Designing a nanobody against CqsS, swap by swap

The target is the CAI-1 autoinducer sensor kinase/phosphatase CqsS, from Pseudomonadota.

Target sequence, possibly a single domain: MPPLQQKPQQVLVVDDNKSVGDAFAALLDKLGYQHELCDSPERALQKLLRRPYDALLLDLQMPGIDGAALARQLRNRRGPNRHVPIIGISAYTPEQLTADQRALFDNYLMKPVRLDALSSALAEVFPAKD

Starting nanobody, numbered sequentially rather than by an antibody scheme: QVQLVETGGGLVQAGGSLRLSCAASGNIDSLLLWGWFRQAPGKQRELVAAITIFDSTDYADSVKGRFTISRDNTKGSVYLQMNSLKPEDTAVYYCAASRAVDDPYDYDYWGRGTQVTVSS

In silico complex, binder last:
Amino acid sequence: MPPLQQKPQQVLVVDDNKSVGDAFAALLDKLGYQHELCDSPERALQKLLRRPYDALLLDLQMPGIDGAALARQLRNRRGPNRHVPIIGISAYTPEQLTADQRALFDNYLMKPVRLDALSSALAEVFPAKD
Amino acid sequence: QVQLVETGGGLVQAGGSLRLSCAASGNIDSLLLWGWFRQAPGKQRELVAAITIFDSTDYADSVKGRFTISRDNTKGSVYLQMNSLKPEDTAVYYCAASRAVDDPYDYDYWGRGTQVTVSS
């Protein structure tokens, strides 16, 4: 009889801005999630190919790097995170994304991210308890 | 488990161009970083250009504006377009690839090299 959600779920945060990453870490700590911070999509993909995570928080507009490219690489590969829930994070509205970009994400958050919005977004991407 | 084979080297006059190719075979889906290195006789091997799985590039100062690294995502092939060649570019050029991005000088796999000779 395995109790659901008794073990802390592991969230990977990909954002090249240290202050934003630290703010996410603090919010995730308050919500009871374990987390890792990663400041580049290359390092994130390396981690994602090597071990499983329960969700990915992904900044969509990192300078010089398209966050959607990371999501595409992950979905097009075999590995422990091919189907990991991805929450896209941006300072821009969803209308500024193409339909193809929006389809890569399981949920979407606008910066600045509040605790209640993050909590709801993560709850929506995790499987419901039976 | 990955093999790399360079082609396109040769003799060229100063001011000329060459295009090097690197074909990868084996477990190429694990690769995240590619580089071209060169080594002239009696000198240390140096990084010339690097490209990541997300096409982020970096170049040695001595080749910026003259050399361009690129890759074919579907084949895992990597290229080095070398323009405005100088006698100082004479070296054996090596293709390298890595499963990690932590150290830009520590690559998992290496080709055997191809000679580039630039005459005055």
């Amino acid at each position: 009889m395995p109790p659901l959600q008794q073990k802390p779920q592991q969230v990977l945060v990909v954002d090249d801005n240290k202050s934003v990453g630290d703010a996410f870490a603090a919010l995730l700590d308050k919500l009871g999630y374990q987390h890792e911070l990663c400041d580049s999509p290359e390092r994130a993909l390396q981690k994602l190919l090597r071990r499983p995570y329960d969700a990915l928080l992904l900044d969509l507009q990192m300078p010089g790097i398209d966050g959607a490219a990371l999501a595409r690489q992950l979905r097009n590969r075999r590995g422990p995170n091919r189907h990991v829930p991805i929450i896209g994070i941006s300072a821009y509205t969803p209308e500024q994304l193409t339909a193809d970009q929006r389809a890569l994400f399981d949920n979407y958050l606008m910066k600045p991210v509040r605790l209640d919005a993050l909590s709801s977004a993560l709850a929506e991407v995790f499987p419901a308890k039976d | 488990q990955v093999q790399l084979v360079e082609t396109g080297g040769g003799l060229v006059q100063a001011g000329g161009s060459l295009r090097l190719s690197c074909a990868a075979s084996g477990n190429i889906d694990s690769l995240l970083l590619w580089g071209w290195f060169r080594q002239a006789p009696g000198k240390q091997r140096e990084l010339v250009a690097a490209i990541t799985i997300f096409d982020s590039t970096d170049y040695a100062d001595s080749v910026k504006g003259r050399f361009t690294i690129s890759r074919d995502n579907t084949k895992g092939s990597v290229y080095l377009q070398m323009n405005s060649l100088k006698p100082e570019d004479t070296a054996v050029y090596y293709c390298a690839a890595s499963r990690a991005v932590d150290d830009p000088y520590d690559y998992d796999y290496w080709g055997r090299g191809t000679q580039v000779t630039v005459s005055s």

Every structure and binding outcome here is predicted, not measured.

The first design makes two swaps in the nanobody's CDR3 loop, V101K and D102S, and is predicted to weaken binding greatly. In the starting design, our reference, Val101 rests against the target's Glu42 and Arg43 and hydrogen-bonds through its backbone to target Gln46. Asp102 bonds to that same glutamine and forms a salt bridge with the arginine. The variant has no reliable placement. Adding a positive charge and removing a negative one beside an arginine could be the cause, but neither swap can be blamed alone.

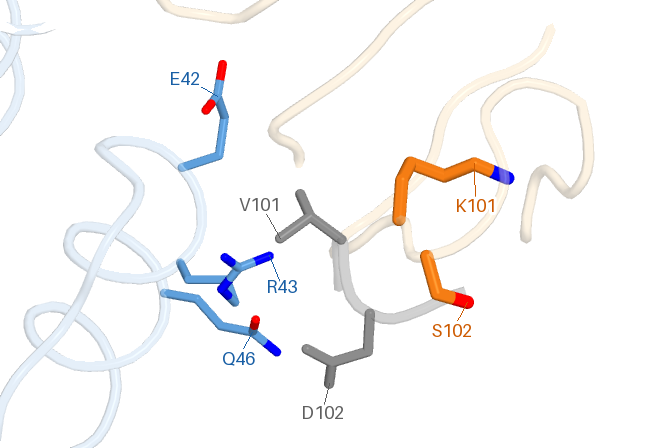
V101K and D102S, with old side chains in gray, new ones in orange, and target Glu42, Arg43 and Gln46 in blue. Each close-up shows one of several predicted models, with close polar atoms joined by dashes; the discussion ignores those that don't recur across predictions.

With V101I alone, the modelled interaction gets much weaker. Isoleucine is only one carbon larger than valine, yet no convincing complex forms. The space against target Glu42 and Arg43 may have no room to spare.

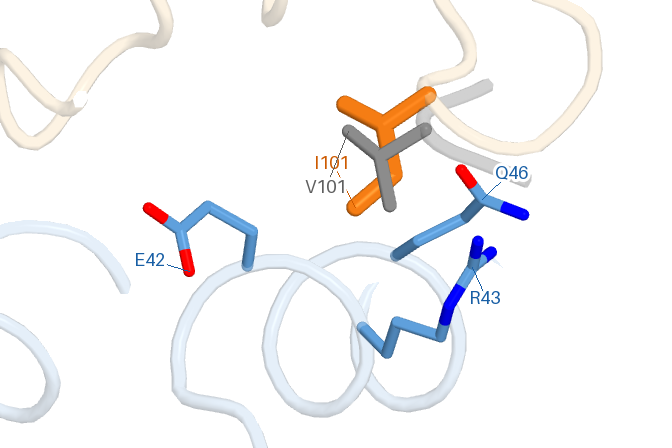
V101I beside target Glu42, Arg43 and Gln46.

S56P, in CDR2, is predicted to weaken binding. Serine only grazes target Glu42, and proline grazes both that residue and target Gly64, so the contacts explain little. Proline's rigid ring may restrict the loop's backbone unfavorably.

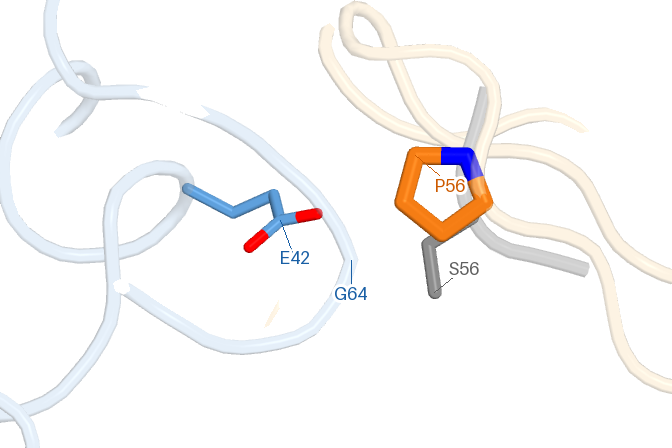
S56P near target Glu42 and Gly64.

Pairing D29E with S30N in CDR1 is predicted to strengthen binding. Glu29 keeps the backbone hydrogen bond to target Arg77, and its longer side chain reaches a salt bridge with target Arg78. Where Ser30 had no consistent partner, Asn30 lies against the target's Leu49 and hydrogen-bonds to its Arg77. Either swap or both could be responsible, and both carry forward in the new reference.

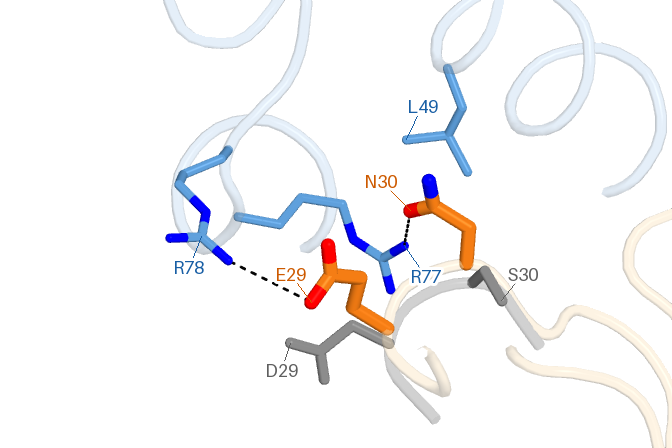
D29E and S30N with target Leu49, Arg77 and Arg78.

Next comes N30V, and the modelled interaction gets weaker. Valine loses the contact with target Leu49 and, having no amide for a hydrogen bond, merely brushes target Arg77. A nonpolar side chain that branches close to the backbone may sit awkwardly here while offering nothing in return.

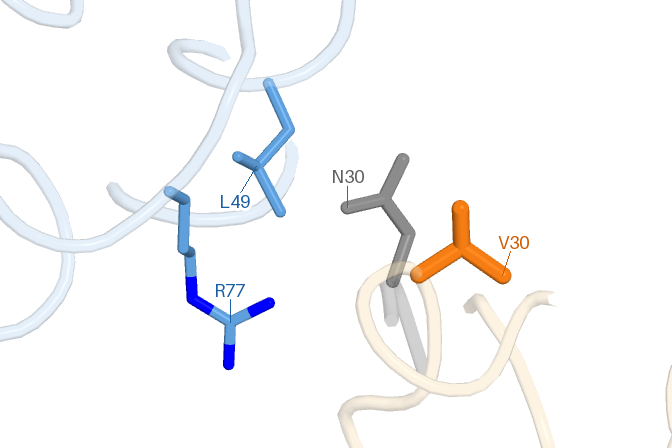
N30V next to target Leu49 and Arg77.

Back in CDR3, D102Y is predicted to weaken binding sharply. In the reference, Asp102 hydrogen-bonds to target Gln46, whereas tyrosine makes no lasting contact. A short acid probably suits this polar spot near target Arg43 better than a large neutral ring.

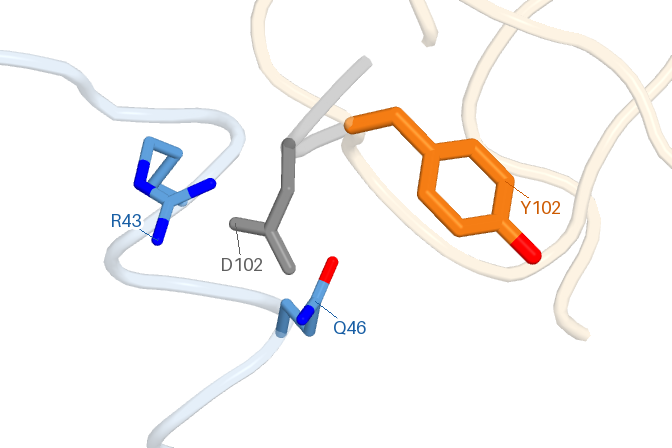
D102Y with target Arg43 and Gln46.

The V101L swap makes the modelled interaction far weaker. The nanobody no longer docks reliably, so valine's contacts with target Glu42, Arg43 and Gln46 have no clear counterpart. Leucine and isoleucine fare alike, suggesting that size matters here and being hydrophobic is not enough.

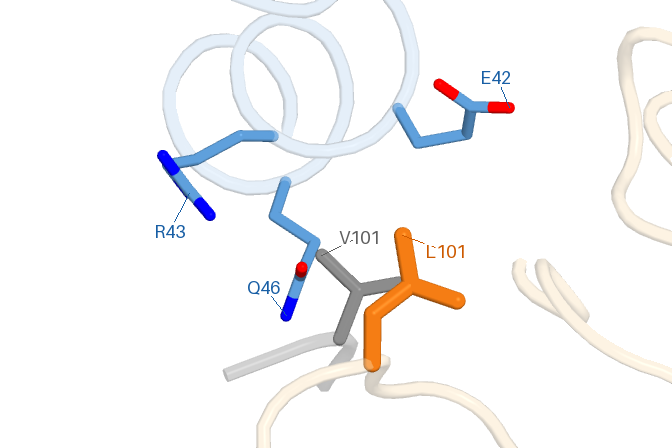
V101L beside target Glu42, Arg43 and Gln46.

A design combining N30F in CDR1 with I53L in CDR2 is predicted to weaken binding greatly. Phe30 still leans on target Leu49 but lacks the hydrogen bond to target Arg77. Meanwhile Leu53 meets target Gln73, where Ile53 met the more hydrophobic target Leu45. Either change could be costly, and this design cannot separate them.

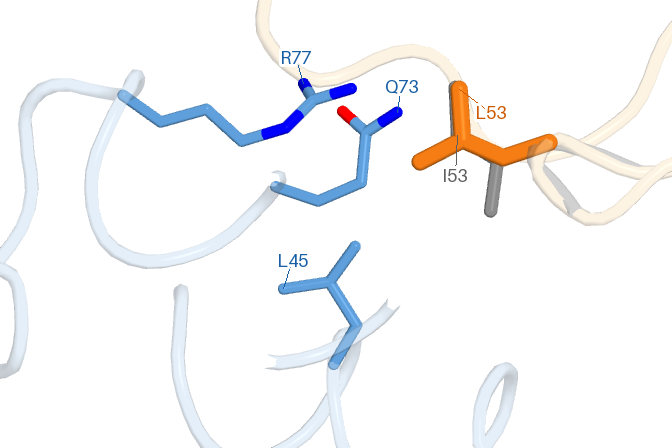
The I53L swap with target Leu45, Gln73 and Arg77.

When N30Y and F54V are made together, the modelled interaction gets much weaker. In the reference, Phe54 of CDR2 nestles into a largely hydrophobic patch formed by the target's Pro41, Glu42, Leu45, Ile65, Ala69, Leu70 and Gln73. The variant yields no trustworthy pose. Valine is probably too small to cover that patch, although replacing Asn30 with a bulky ring may also contribute.

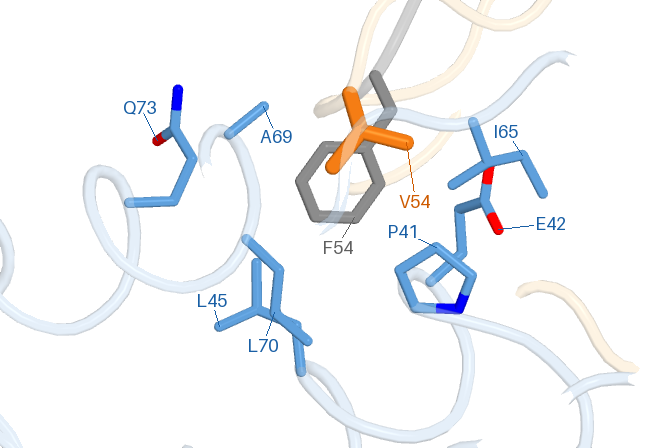
F54V among target Pro41, Glu42, Leu45, Ile65, Ala69, Leu70 and Gln73.

F54H by itself is predicted to weaken binding severely, and its position on the target is uncertain. Histidine keeps a flat ring, but a smaller and more polar one, which is likely a poor partner for the target's leucines and isoleucine.

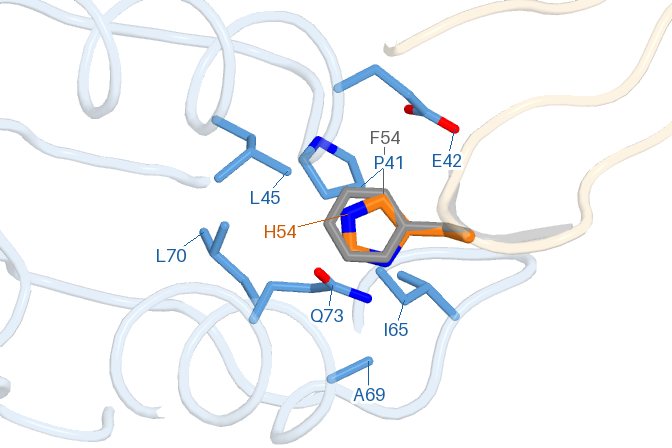
F54H, laid onto the reference pose, with target Pro41, Glu42, Leu45, Ile65, Ala69, Leu70 and Gln73.

With F54L, the modelled interaction gets far weaker. Leucine still touches the target's Pro41, Glu42, Ile65 and Ala69 but loses its Leu45, Leu70 and Gln73. In CDR1, Asn30 also lets go of target Leu49 and Arg77. The full phenyl ring seems necessary to span the patch, and it may help seat the neighboring loop too.

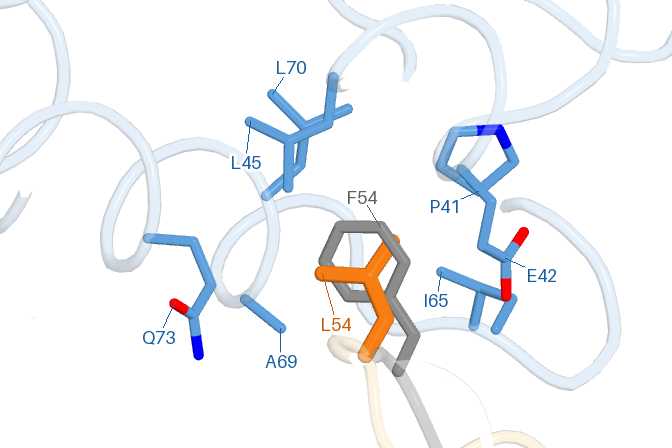
F54L among target Pro41, Glu42, Leu45, Ile65, Ala69, Leu70 and Gln73.

Another CDR2 swap, T52Y, is predicted to weaken binding. Threonine both touches target Glu42 and hydrogen-bonds to it, while tyrosine keeps only the touch. The bond from the nanobody's Asn30 to target Arg77 also disappears. Tyrosine has a hydroxyl too, but presumably holds it too far out to stand in for threonine's.

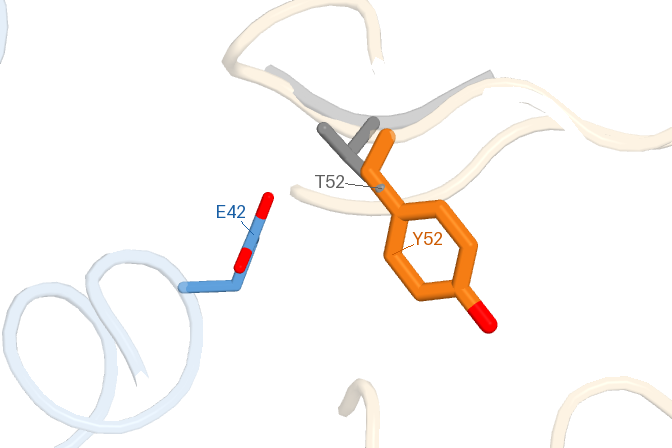
T52Y beside target Glu42.

The next design carries S56R, and the modelled interaction gets stronger. Serine hardly reached target Glu42, but arginine forms a salt bridge with it, lies against target Pro41 and hydrogen-bonds to the backbone of target Pro63. Its length and positive charge appear to put a nearly idle position to work. This design becomes the reference.

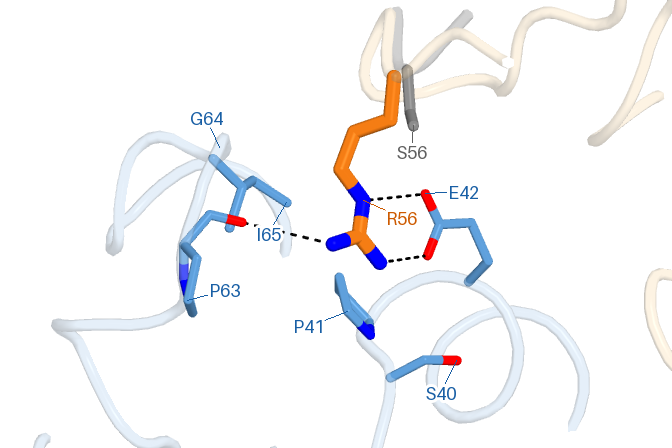
S56R with target Ser40, Pro41, Glu42, Pro63, Gly64 and Ile65.

I53V leaves predicted binding about the same. In this comparison both side chains only skim target Leu45, Gln73 and Arg77, which may be why losing one carbon matters so little. The reference keeps Ile53.

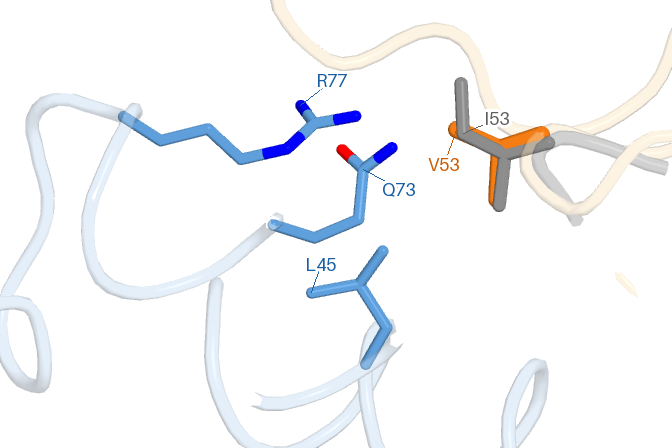
I53V near target Leu45, Gln73 and Arg77.

Together, T52I and R56K are predicted to weaken binding greatly, and no dependable complex emerges. Both positions engage target Glu42 in the reference. Isoleucine lacks threonine's hydroxyl, while lysine keeps arginine's charge but not its broad hydrogen-bonding head. A poorer hold on that glutamate is a plausible cause, though each swap's share is unknown.

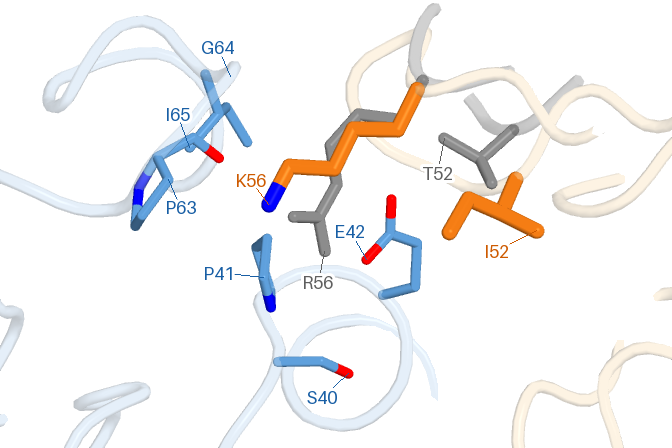
T52I and R56K, laid onto the reference pose, with target Ser40, Pro41, Glu42, Pro63, Gly64 and Ile65.

After F54Y, the modelled interaction is much weaker. Tyrosine adds just a hydroxyl to the ring, yet the nanobody cannot be placed with confidence. The patch around target Leu45, Ile65 and Leu70 may offer that group neither space nor a bonding partner.

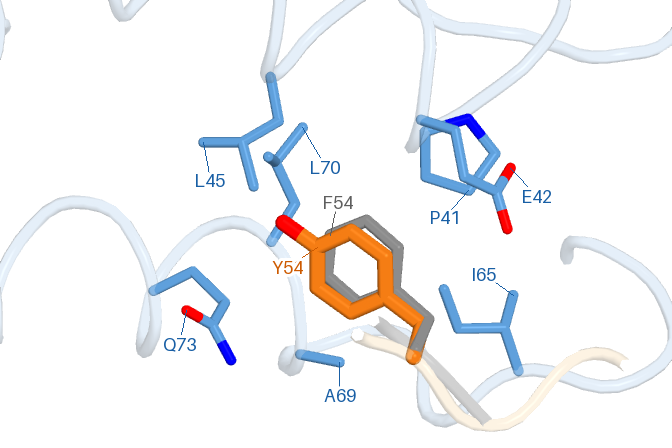
F54Y, laid onto the reference pose, with target Pro41, Glu42, Leu45, Ile65, Ala69, Leu70 and Gln73.

In CDR3, A100D is predicted to strengthen binding. Alanine made only glancing contact with target Gln46 and Arg50, whereas aspartate forms a salt bridge with that arginine. The new charge pair is the likely source of the gain, and the swap joins the reference.

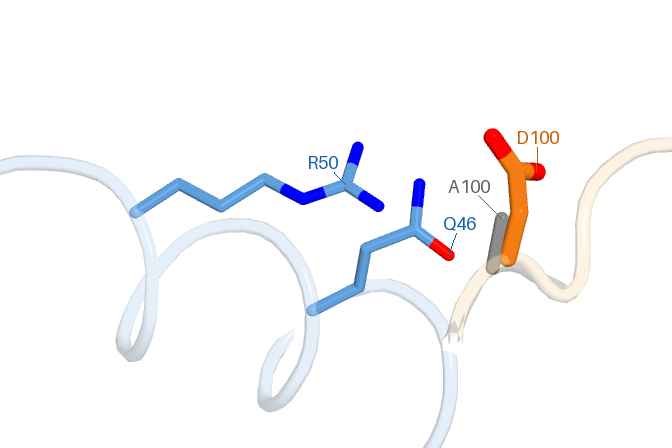
A100D with target Gln46 and Arg50.

With N30G, the modelled interaction is essentially unchanged. Glycine scarcely meets target Leu49 and Arg77, and the nanobody's Glu29, Asp100 and Asp102 lose their bonds to target Arg77, Arg50 and Gln46, respectively. Its Arg56, however, picks up a contact with target Gly64 and regains a backbone bond to target Pro63 that had dropped out of the reference. These shifts do not readily explain the even result, but they suggest that asparagine's hydrogen bond is dispensable and that valine's earlier trouble involved its shape. The reference keeps Asn30.

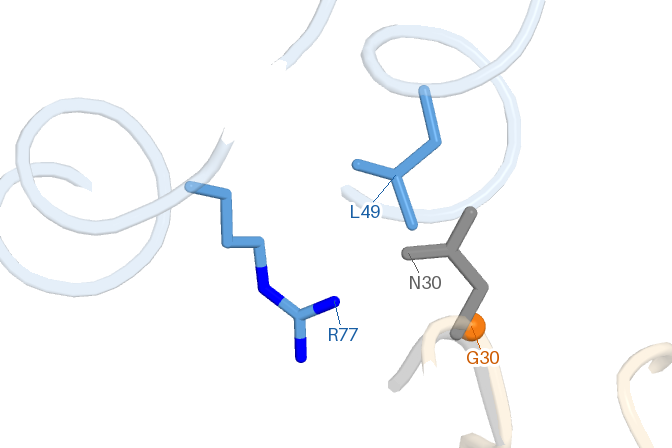
N30G next to target Leu49 and Arg77.

The best design overall carries D29E, S30N, S56R and A100D. Its interface is modelled with confidence, and it is predicted to bind far more strongly than the starting nanobody.

Final sequence: QVQLVETGGGLVQAGGSLRLSCAASGNIENLLLWGWFRQAPGKQRELVAAITIFDRTDYADSVKGRFTISRDNTKGSVYLQMNSLKPEDTAVYYCAASRDVDDPYDYDYWGRGTQVTVSS

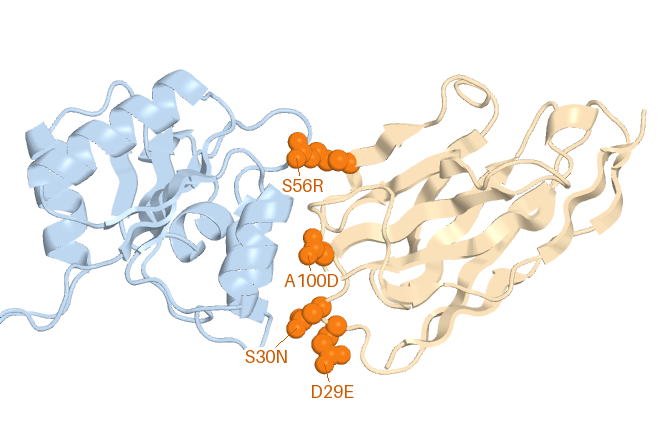
The whole final complex, with the target in pale blue, the nanobody in pale orange, and the side chains changed by D29E, S30N, S56R and A100D as orange spheres.

So what does this target want? The predictions favor a binder that keeps phenylalanine at position 54, spanning the hydrophobic patch around target Leu45, Ile65 and Leu70, and a compact valine at 101, against target Glu42 and Arg43. Around these anchors they favor complementary polar groups: threonine at 52 and arginine at 56 for target Glu42, aspartate at 100 for target Arg50, and aspartate at 102 for target Arg43 and Gln46. In CDR1, Glu29 and Asn30 are favored as a pair beside target Arg77, although the salt bridge to target Arg78 is absent from the final model. The binder's Leu32 and Arg99 also make contact but were never varied.

There is some latitude at binder position 30, which accepts glycine, and at 53, which accepts valine. The predictions argue against smaller or more polar replacements at 54, larger side chains at 101, tyrosine at 52 or 102, proline at 56 and valine at 30. They favor leaving the snug contacts alone and giving underused positions a charged or polar side chain that can reach a nearby charge on the target.